The target is a nucleoside triphosphate pyrophosphatase from Hyphomicrobiales: MATRAAARLILASQSASRQMLLRRAGVTFEALPADLDERAIEQSSSLVEASQIAALLAREKAKHVGRAHPEAYVIGADQTLGLGSKIFAKAESRAEARSQLKSMCGQTHELHSAVAVVRGESILFETLSSARMTVRPLTEAQIDAYLDLVGDAVMASVGGYQLEGAGVHLFEKIEGDYFTILGLPLLPLLGFLRGHGLAPLA

The starting design is an 86-residue minibinder: GIQHNMSIKMIAEAEEEVEKVAEEDAEEMVENAKDYLDDGDEIIVTIKVYLKGQTDKSEYYELIATYKKKEDGSSSITYKFEKKEQ

Co-folded model of the target and the binder:
């Protein structure tokens, strides 16, 4: 028997992909924005590696929303992209997205997806999972066709793609689990949630 | 004209390499986008660089590359490179 009144779960994310993953897994949750300045947090930290930044931002998003909802379990998440020594943020324009995609053509980049769960002031769970993404050696015409196909969605995710959509056409090889690429290390997260009565099949 | 802002964060292996690698990456970003410009437009690339092994971000380097496509079709690029402290 599950009682929603006794255990409230919040996803501190506006990501359509993260919400879809939890919803389709049968998890009951509320989605709220984290509403914090991620660039300021990253810049004031001692962390420079893409994976460490993802872990930091996941934690800070969960803590931020958790302070406003101290009785709830709050999931924070973040995803970063590393290409060799470079770390790309979400593109803010088509021109930036085009430039990032051209840099990734024929190369392998890494996605780092982090999750943290807090309650009150306490961090109860943290994990990180990574995927290696090998992009086809696309021509400029193919890149422009992709940008036309996806439109503004190119700015919704780091790397300019959603693998669950047309982004699948960019790749020659994918090494890592699907959920990690979409933005959540879902299996370990669900394991934690089940242990706290927040997911089916406990 | 339209101003296209772009940014990269990167990690350099050694302090003496920072300016060189930042310029190379800025030139790549510009090259990847410059055909998108109309005359009178510009691209501004901001690159923040940290040293590998750095345990805090109180110091970093910043390169700003400004590429202008002038109304006569000619182009120019300028760089500003600075060590920053928080």
């Amino acid at each position: 028997m599950a009682t929603r009144a006794a255990a409230r779960l919040i996803l501190a994310s506006q990501s359509a992909s993260r919400q879809m993953l939890l919803r389709r897994a049968g998890v009951t949750f509320e989605a709220l924005p984290a509403d914090l300045d991620e660039r300021a947090i990253e810049q004031s930290s001692s962390l420079v590696e893409a994976s460490q930044i993802a872990a930091l931002l996941a934690r800070e998003k969960a803590k931020h929303v958790g302070r406003a909802h101290p009785e709830a379990y709050v999931i924070g998440a973040d995803q970063t992209l590393g290409l060799g020594s470079k770390i790309f943020a979400k593109a803010e324009s088509r021109a930036e997205a085009r430039s990032q995609l051209k840099s990734m053509c024929g190369q392998t980049h890494e996605l780092h997806s982090a999750v943290a769960v807090v309650r009150g002031e306490s961090i109860l769970f943290e994990t990180l999972s990574s995927a290696r993404m090998t992009v086809r050696p696309l021509t400029e015409a193919q890149i422009d066709a992709y940008l036309d196909l996806v439109g503004d969605a190119v700015m919704a995710s780091v790397g300019g793609y959603q693998l669950e959509g047309a982004g699948v056409h960019l790749f020659e090889k994918i090494e890592g689990d699907y959920f990690t690429i979409l933005g959540l290390p879902l299996l370990p997260l669900l394991g934690f949630l089940r242990g706290h009565g927040l997911a089916p099949l406990a | 004209g339209i101003q296209h802002n772009m940014s990269i964060k990167m990690i350099a292996e050694a302090e003496e390499e920072v300016e060189k690698v930042a310029e190379e990456d800025a030139e790549e970003m510009v090259e990847n986008a410059k055909d998108y410009l109309d005359d009178g437009d510009e691209i501004i690339v901001t690159i923040k660089v940290y040293l590998k092994g750095q345990t805090d971000k109180s110091e970093y380097y910043e390169l700003i590359a400004t590429y202008k496509k002038k109304e006569d079709g000619s182009s120019s690029i300028t760089y500003k490179f600075e060590k920053k402290e928080q």

The site on the target includes a strand (Lys86 to Phe88), a helical face from Ala95 to Ser103, and the stretch from Glu42 to Glu49. Every structure and binding outcome here is computed, not measured.

## Position 6

We want a binder at least as good as the start. Does mutating methionine 6 to phenylalanine clear that bar?

Prediction: Yes, and surpasses it. In the binder's first strand, both side chains lie against the target's Ala95, Glu96 and Ser99, but the rigid ring may fit more snugly. The binder's Met29 also gains contact with the target's Phe88 and Gln100. This becomes the running best.

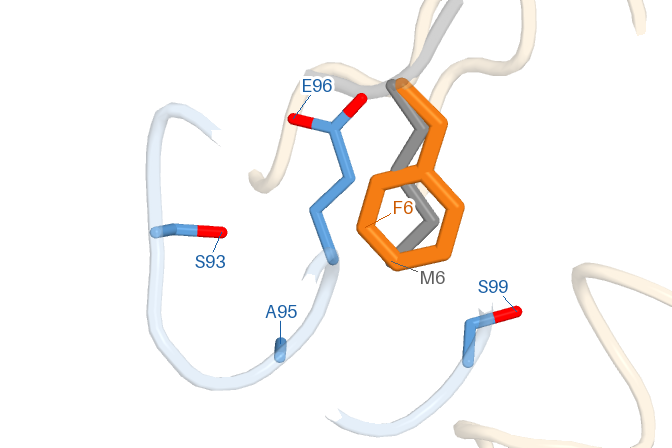
Methionine 6 (gray) to phenylalanine (orange), with the target's Ala95, Glu96 and Ser99 (blue). These views use one predicted model apiece and draw its polar contacts as dashes; a bond that most other predictions lack is treated as absent in the text.

## Positions 50 and 51

How would binding shift with tyrosine 50 to glutamate and leucine 51 to alanine?

Prediction: It would likely weaken. Glu50, in the binder's second strand, still meets the target's Val48, while Ala51 loses leucine's faint contact there. A carboxylate probably suits valine less than a ring does, though either mutation could be responsible. Neither is kept.

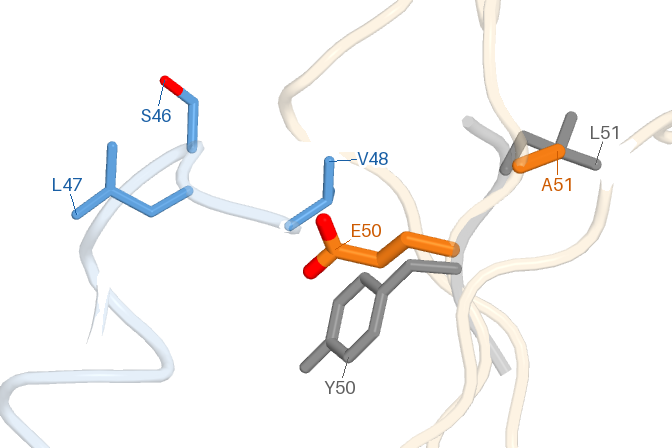
Tyrosine 50 to glutamate and leucine 51 to alanine, near the target's Val48.

## Position 32

Could asparagine 32 to glutamate give a tighter hold?

Prediction: No, a far looser one, with no reliable placement on the target. From the binder's first helix, Asn32 hydrogen-bonds with the target's Arg98, Ser99 and Ser103. Glutamate is longer and its side chain cannot donate a hydrogen bond, which probably disrupts this network. Asn32 stays.

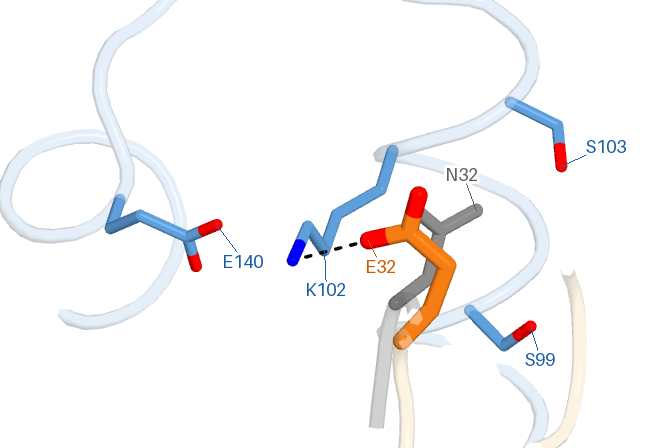
Asparagine 32 to glutamate, with the target's Ser99, Lys102 and Ser103.

## Positions 6 and 9

Should we expect phenylalanine 6 to methionine, with lysine 9 to arginine, to boost binding?

Prediction: No, expect a steep decline. Arg9 keeps lysine's salt bridge to the target's Glu42 and backbone pairing with Ile87, and adds hydrogen bonds. Met6, however, loses the target's Ser99. Undoing the earlier gain may explain some of the drop, but arginine's share is unknown. Both are discarded.

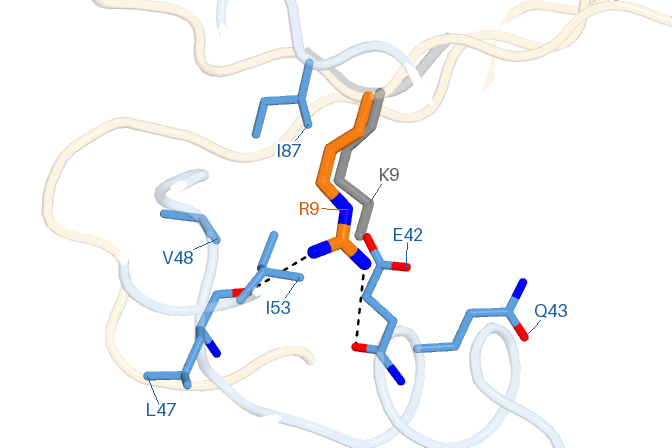
Lysine 9 to arginine, with the target's Glu42, Leu47 and Ile87.

## Position 29

Does methionine 29 to asparagine at least match the running best?

Prediction: No, it falls far short, and its docking is uncertain. Met29 reaches from the binder's helix to the target's Phe88, Ser99 and Gln100. Short, polar asparagine probably cannot replace that flexible, greasy side chain. Met29 stays.

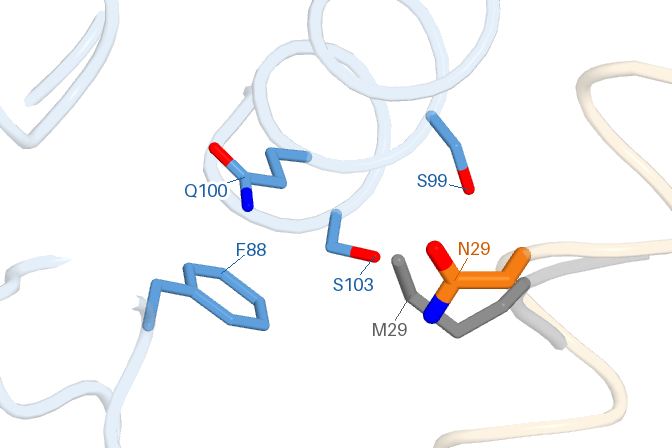
Methionine 29 to asparagine, laid onto the earlier design's pose, near the target's Phe88, Ser99 and Gln100.

## Position 86

What would glutamine 86 to methionine, at the binder's tail, do to binding?

Prediction: Probably little. Methionine still touches the target's Gln43 but loses the hydrogen bond to its backbone. Elsewhere, the binder's Lys57 gains a salt bridge to the target's Glu42, and its Met29 loses the target's Phe88. These changes may be minor or may cancel. The running best stands.

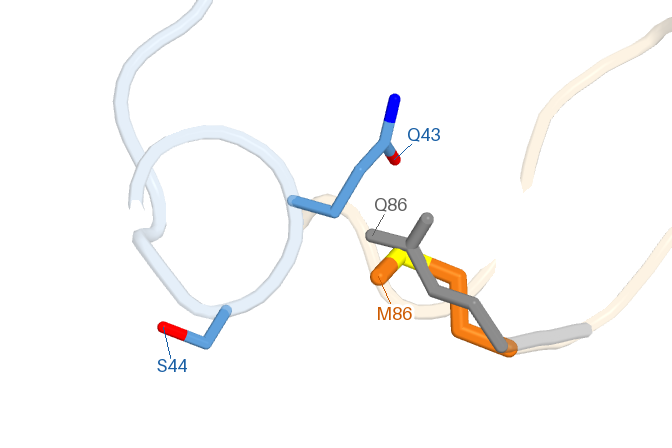
Glutamine 86 to methionine, beside the target's Gln43.

## Positions 29 and 52

Could methionine 29 to arginine, with lysine 52 to histidine, tighten the hold?

Prediction: No, it loosens greatly. Arg29 still touches the target's Phe88 but loses Gln100 and brings positive charge close to Lys86. His52, in the binder's second strand, gives up only a glancing contact with the target's Glu49. Repulsion seems the likelier cause, though it is not isolated. Neither is kept.

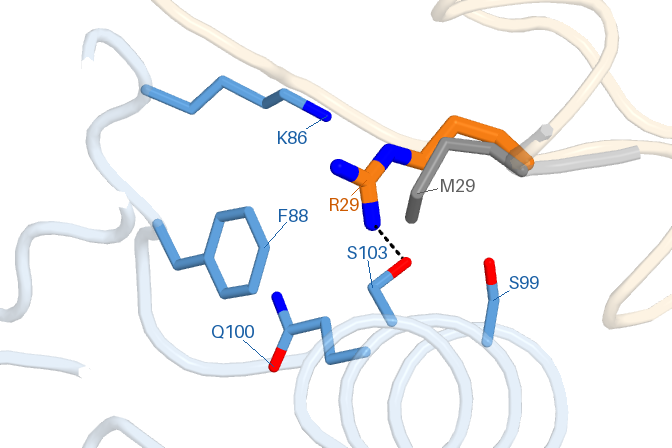
Methionine 29 to arginine, with the target's Lys86, Phe88 and Gln100.

## Position 6 again

Should we expect a boost from phenylalanine 6 to tyrosine?

Prediction: No, expect a large decline, with no dependable bound arrangement. Tyrosine adds only a hydroxyl, so the ring's seat against the target's Ala95, Glu96 and Ser99 may lack room or a partner for it. Phe6 stays.

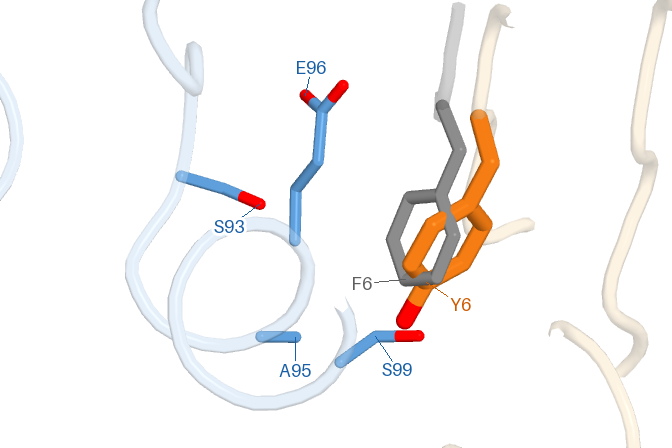
Phenylalanine 6 to tyrosine, near the target's Ala95, Glu96 and Ser99.

## Positions 36 and 86

Does tyrosine 36 to histidine, with glutamine 86 to threonine, measure up to the running best?

Prediction: Yes, and beats it. In a binder loop, Tyr36 hydrogen-bonds to the target's Arg94 and touches Ala95 and Arg98. The smaller histidine engages only Arg98, now with a hydrogen bond. Thr86 merely grazes the target's Gln43. The new bond may help, but credit cannot be divided. Both mutations carry forward.

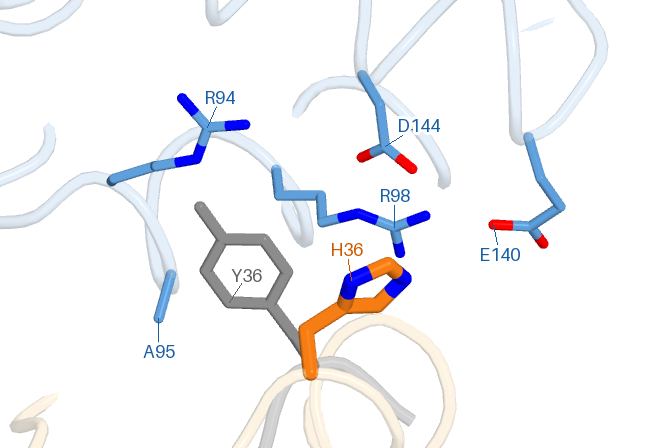
Tyrosine 36 to histidine, with the target's Arg94, Ala95 and Arg98.

## Positions 28 and 48

How would binding respond to glutamate 28 to lysine and lysine 48 to proline?

Prediction: It would likely weaken. Reversing the charge at helix position 28 removes a salt bridge to the target's Lys86 and a hydrogen bond to Ser103. Pro48 loses a marginal contact with the target's Gln43 and may distort the binder's second strand. Either could matter, and both are dropped.

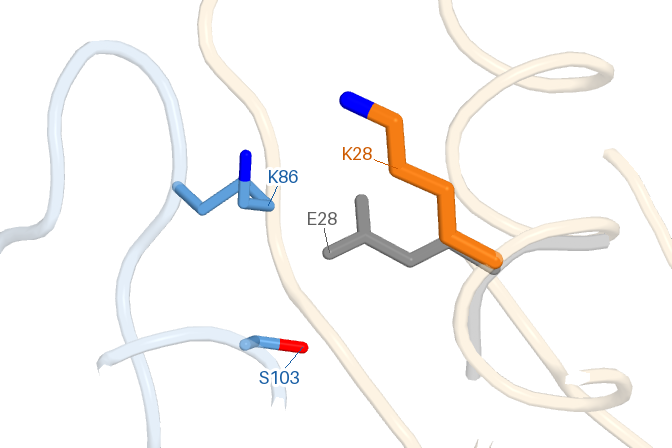
Glutamate 28 to lysine, with the target's Lys86 and Ser103.

## Positions 28 and 29

Could glutamate 28 to arginine, with methionine 29 to phenylalanine, strengthen the grip?

Prediction: No, it slackens greatly, and no trustworthy complex emerges. Arginine cannot replace glutamate's salt bridge to the target's Lys86, and a stiff ring may not fit where methionine meets the target's Ser99 and Gln100. Their effects cannot be separated. The running best stands.

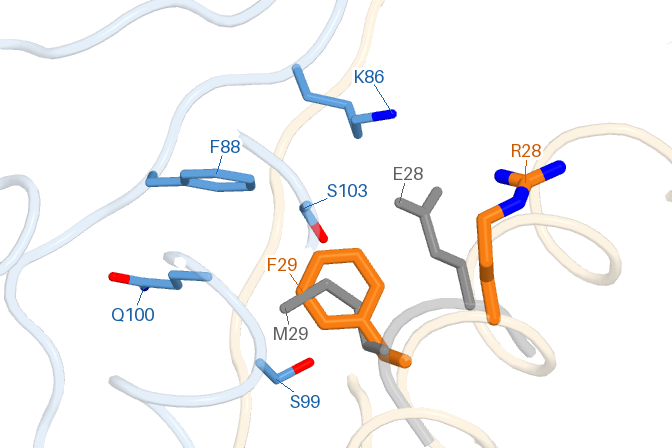
Glutamate 28 to arginine and methionine 29 to phenylalanine, near the target's Lys86, Phe88 and Gln100.

## Positions 6 and 86

Should phenylalanine 6 to lysine, with threonine 86 to arginine, improve binding?

Prediction: No, expect a sharp fall, with the binder's position unresolved. Although the target's Glu96 is nearby, lysine sacrifices the ring's flat, nonpolar surface. Thr86 has little contact to lose, so position 6 is the stronger suspect. Neither mutation is kept.

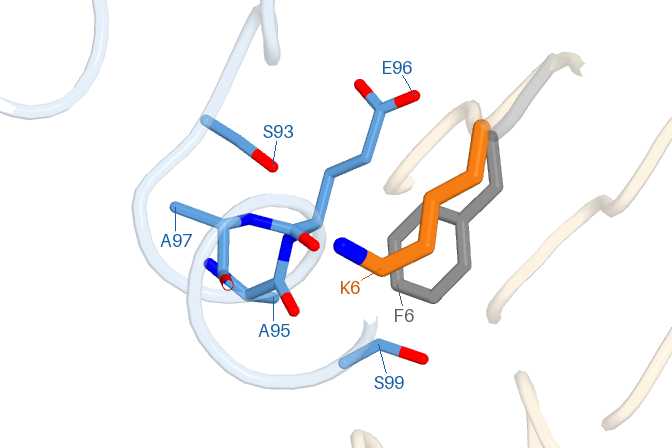
Phenylalanine 6 to lysine, laid onto the earlier design's pose, near the target's Ala95, Glu96 and Ser99.

## Position 8

Is isoleucine 8 to tyrosine at least as good as the running best?

Prediction: Yes, and better. From the binder's first strand, both residues touch the target's Lys86 and Phe88, while the binder's Glu28 and Asn32 now lose their hydrogen bonds to the target's Ser103. These contacts do not explain the gain, though a broader ring may cover Phe88 and the lysine's carbon chain better. Tyr8 carries forward.

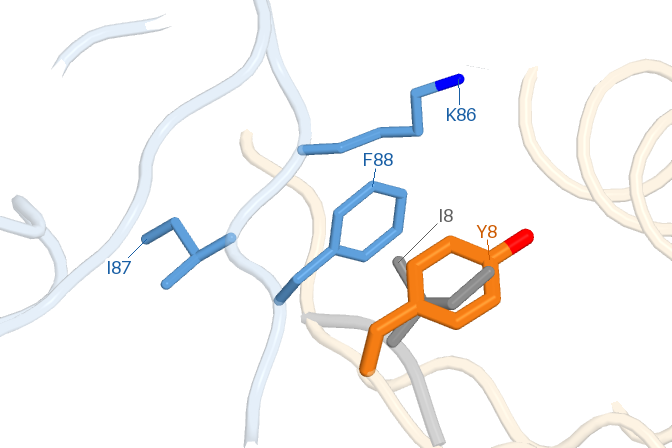
Isoleucine 8 to tyrosine, with the target's Lys86 and Phe88.

## Position 6 revisited

How would binding shift now with phenylalanine 6 to methionine alone?

Prediction: It would likely weaken greatly. Methionine keeps the target's Glu96 and Ser99 but loses Ala95. Together with the tyrosine result, this suggests that the spot prefers a plain aromatic ring. Phe6 stays.

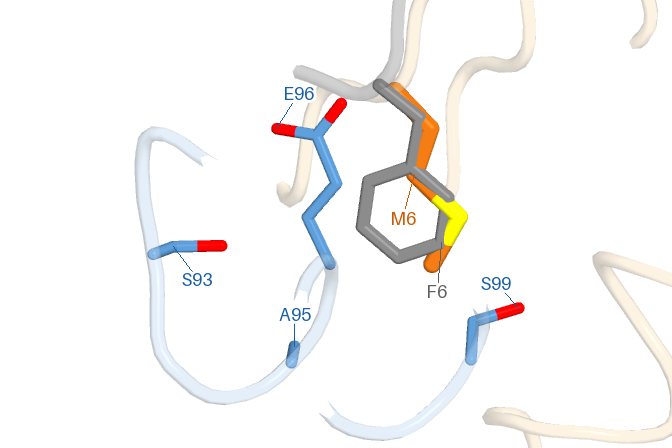
Phenylalanine 6 to methionine, with the target's Ala95, Glu96 and Ser99.

## Position 25

Could aspartate 25 to arginine give a tighter hold?

Prediction: No, a much looser one, without a convincing binding mode. Asp25, in the binder's helix, forms a salt bridge with the target's Lys86. Arginine probably turns that attraction into repulsion. Asp25 stays.

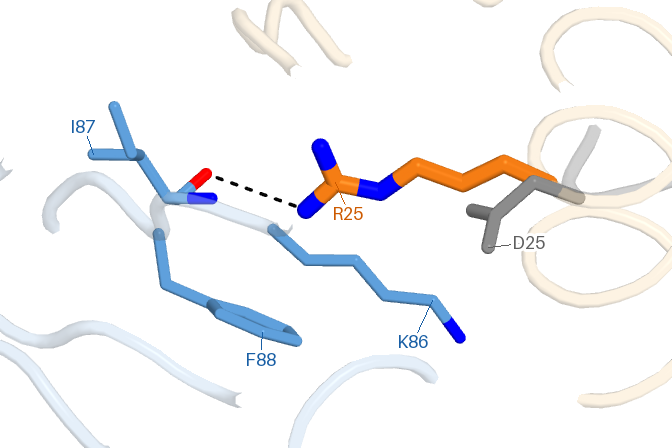
Aspartate 25 to arginine, near the target's Lys86 and Phe88.

## What the target wants

The best design carries Phe6, Tyr8, His36 and Thr86, has a confidently modelled interface, and is predicted to bind far better than the start: GIQHNFSYKMIAEAEEEVEKVAEEDAEEMVENAKDHLDDGDEIIVTIKVYLKGQTDKSEYYELIATYKKKEDGSSSITYKFEKKET

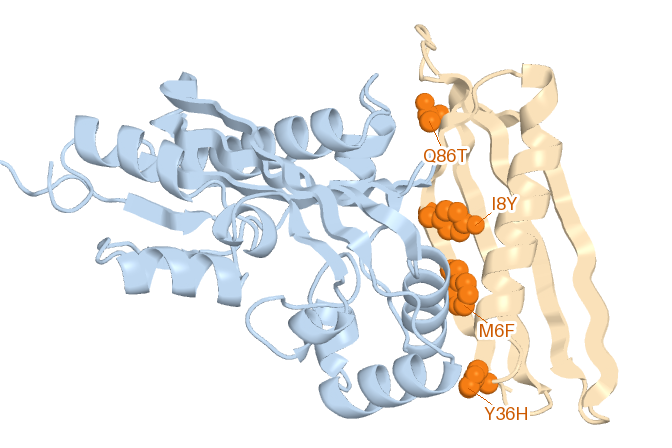
The final complex, with the target pale blue, the binder pale orange and side chains that differ from the start as orange spheres.

The predictions favor a first strand that pairs with the target's backbone through the binder's Lys9 and Ile11. On it, they favor phenylalanine at 6 against the target's Ala95, Glu96 and Ser99, and tyrosine at 8 against its Lys86 and Phe88.

In the binder's helix, they favor aspartate at 25 for the target's Lys86, flexible, nonpolar methionine at 29 for its Phe88 and Gln100, and a short amide at 32 for its Ser99 backbone. The binder's Glu28, His36 and Tyr50 also look worth keeping, though they change only in paired mutations.

They disfavor methionine or tyrosine at 6, asparagine at 29 and glutamate at 32. Every design that adds positive charge at 25, 28 or 29, near the target's Lys86, is also predicted to bind worse.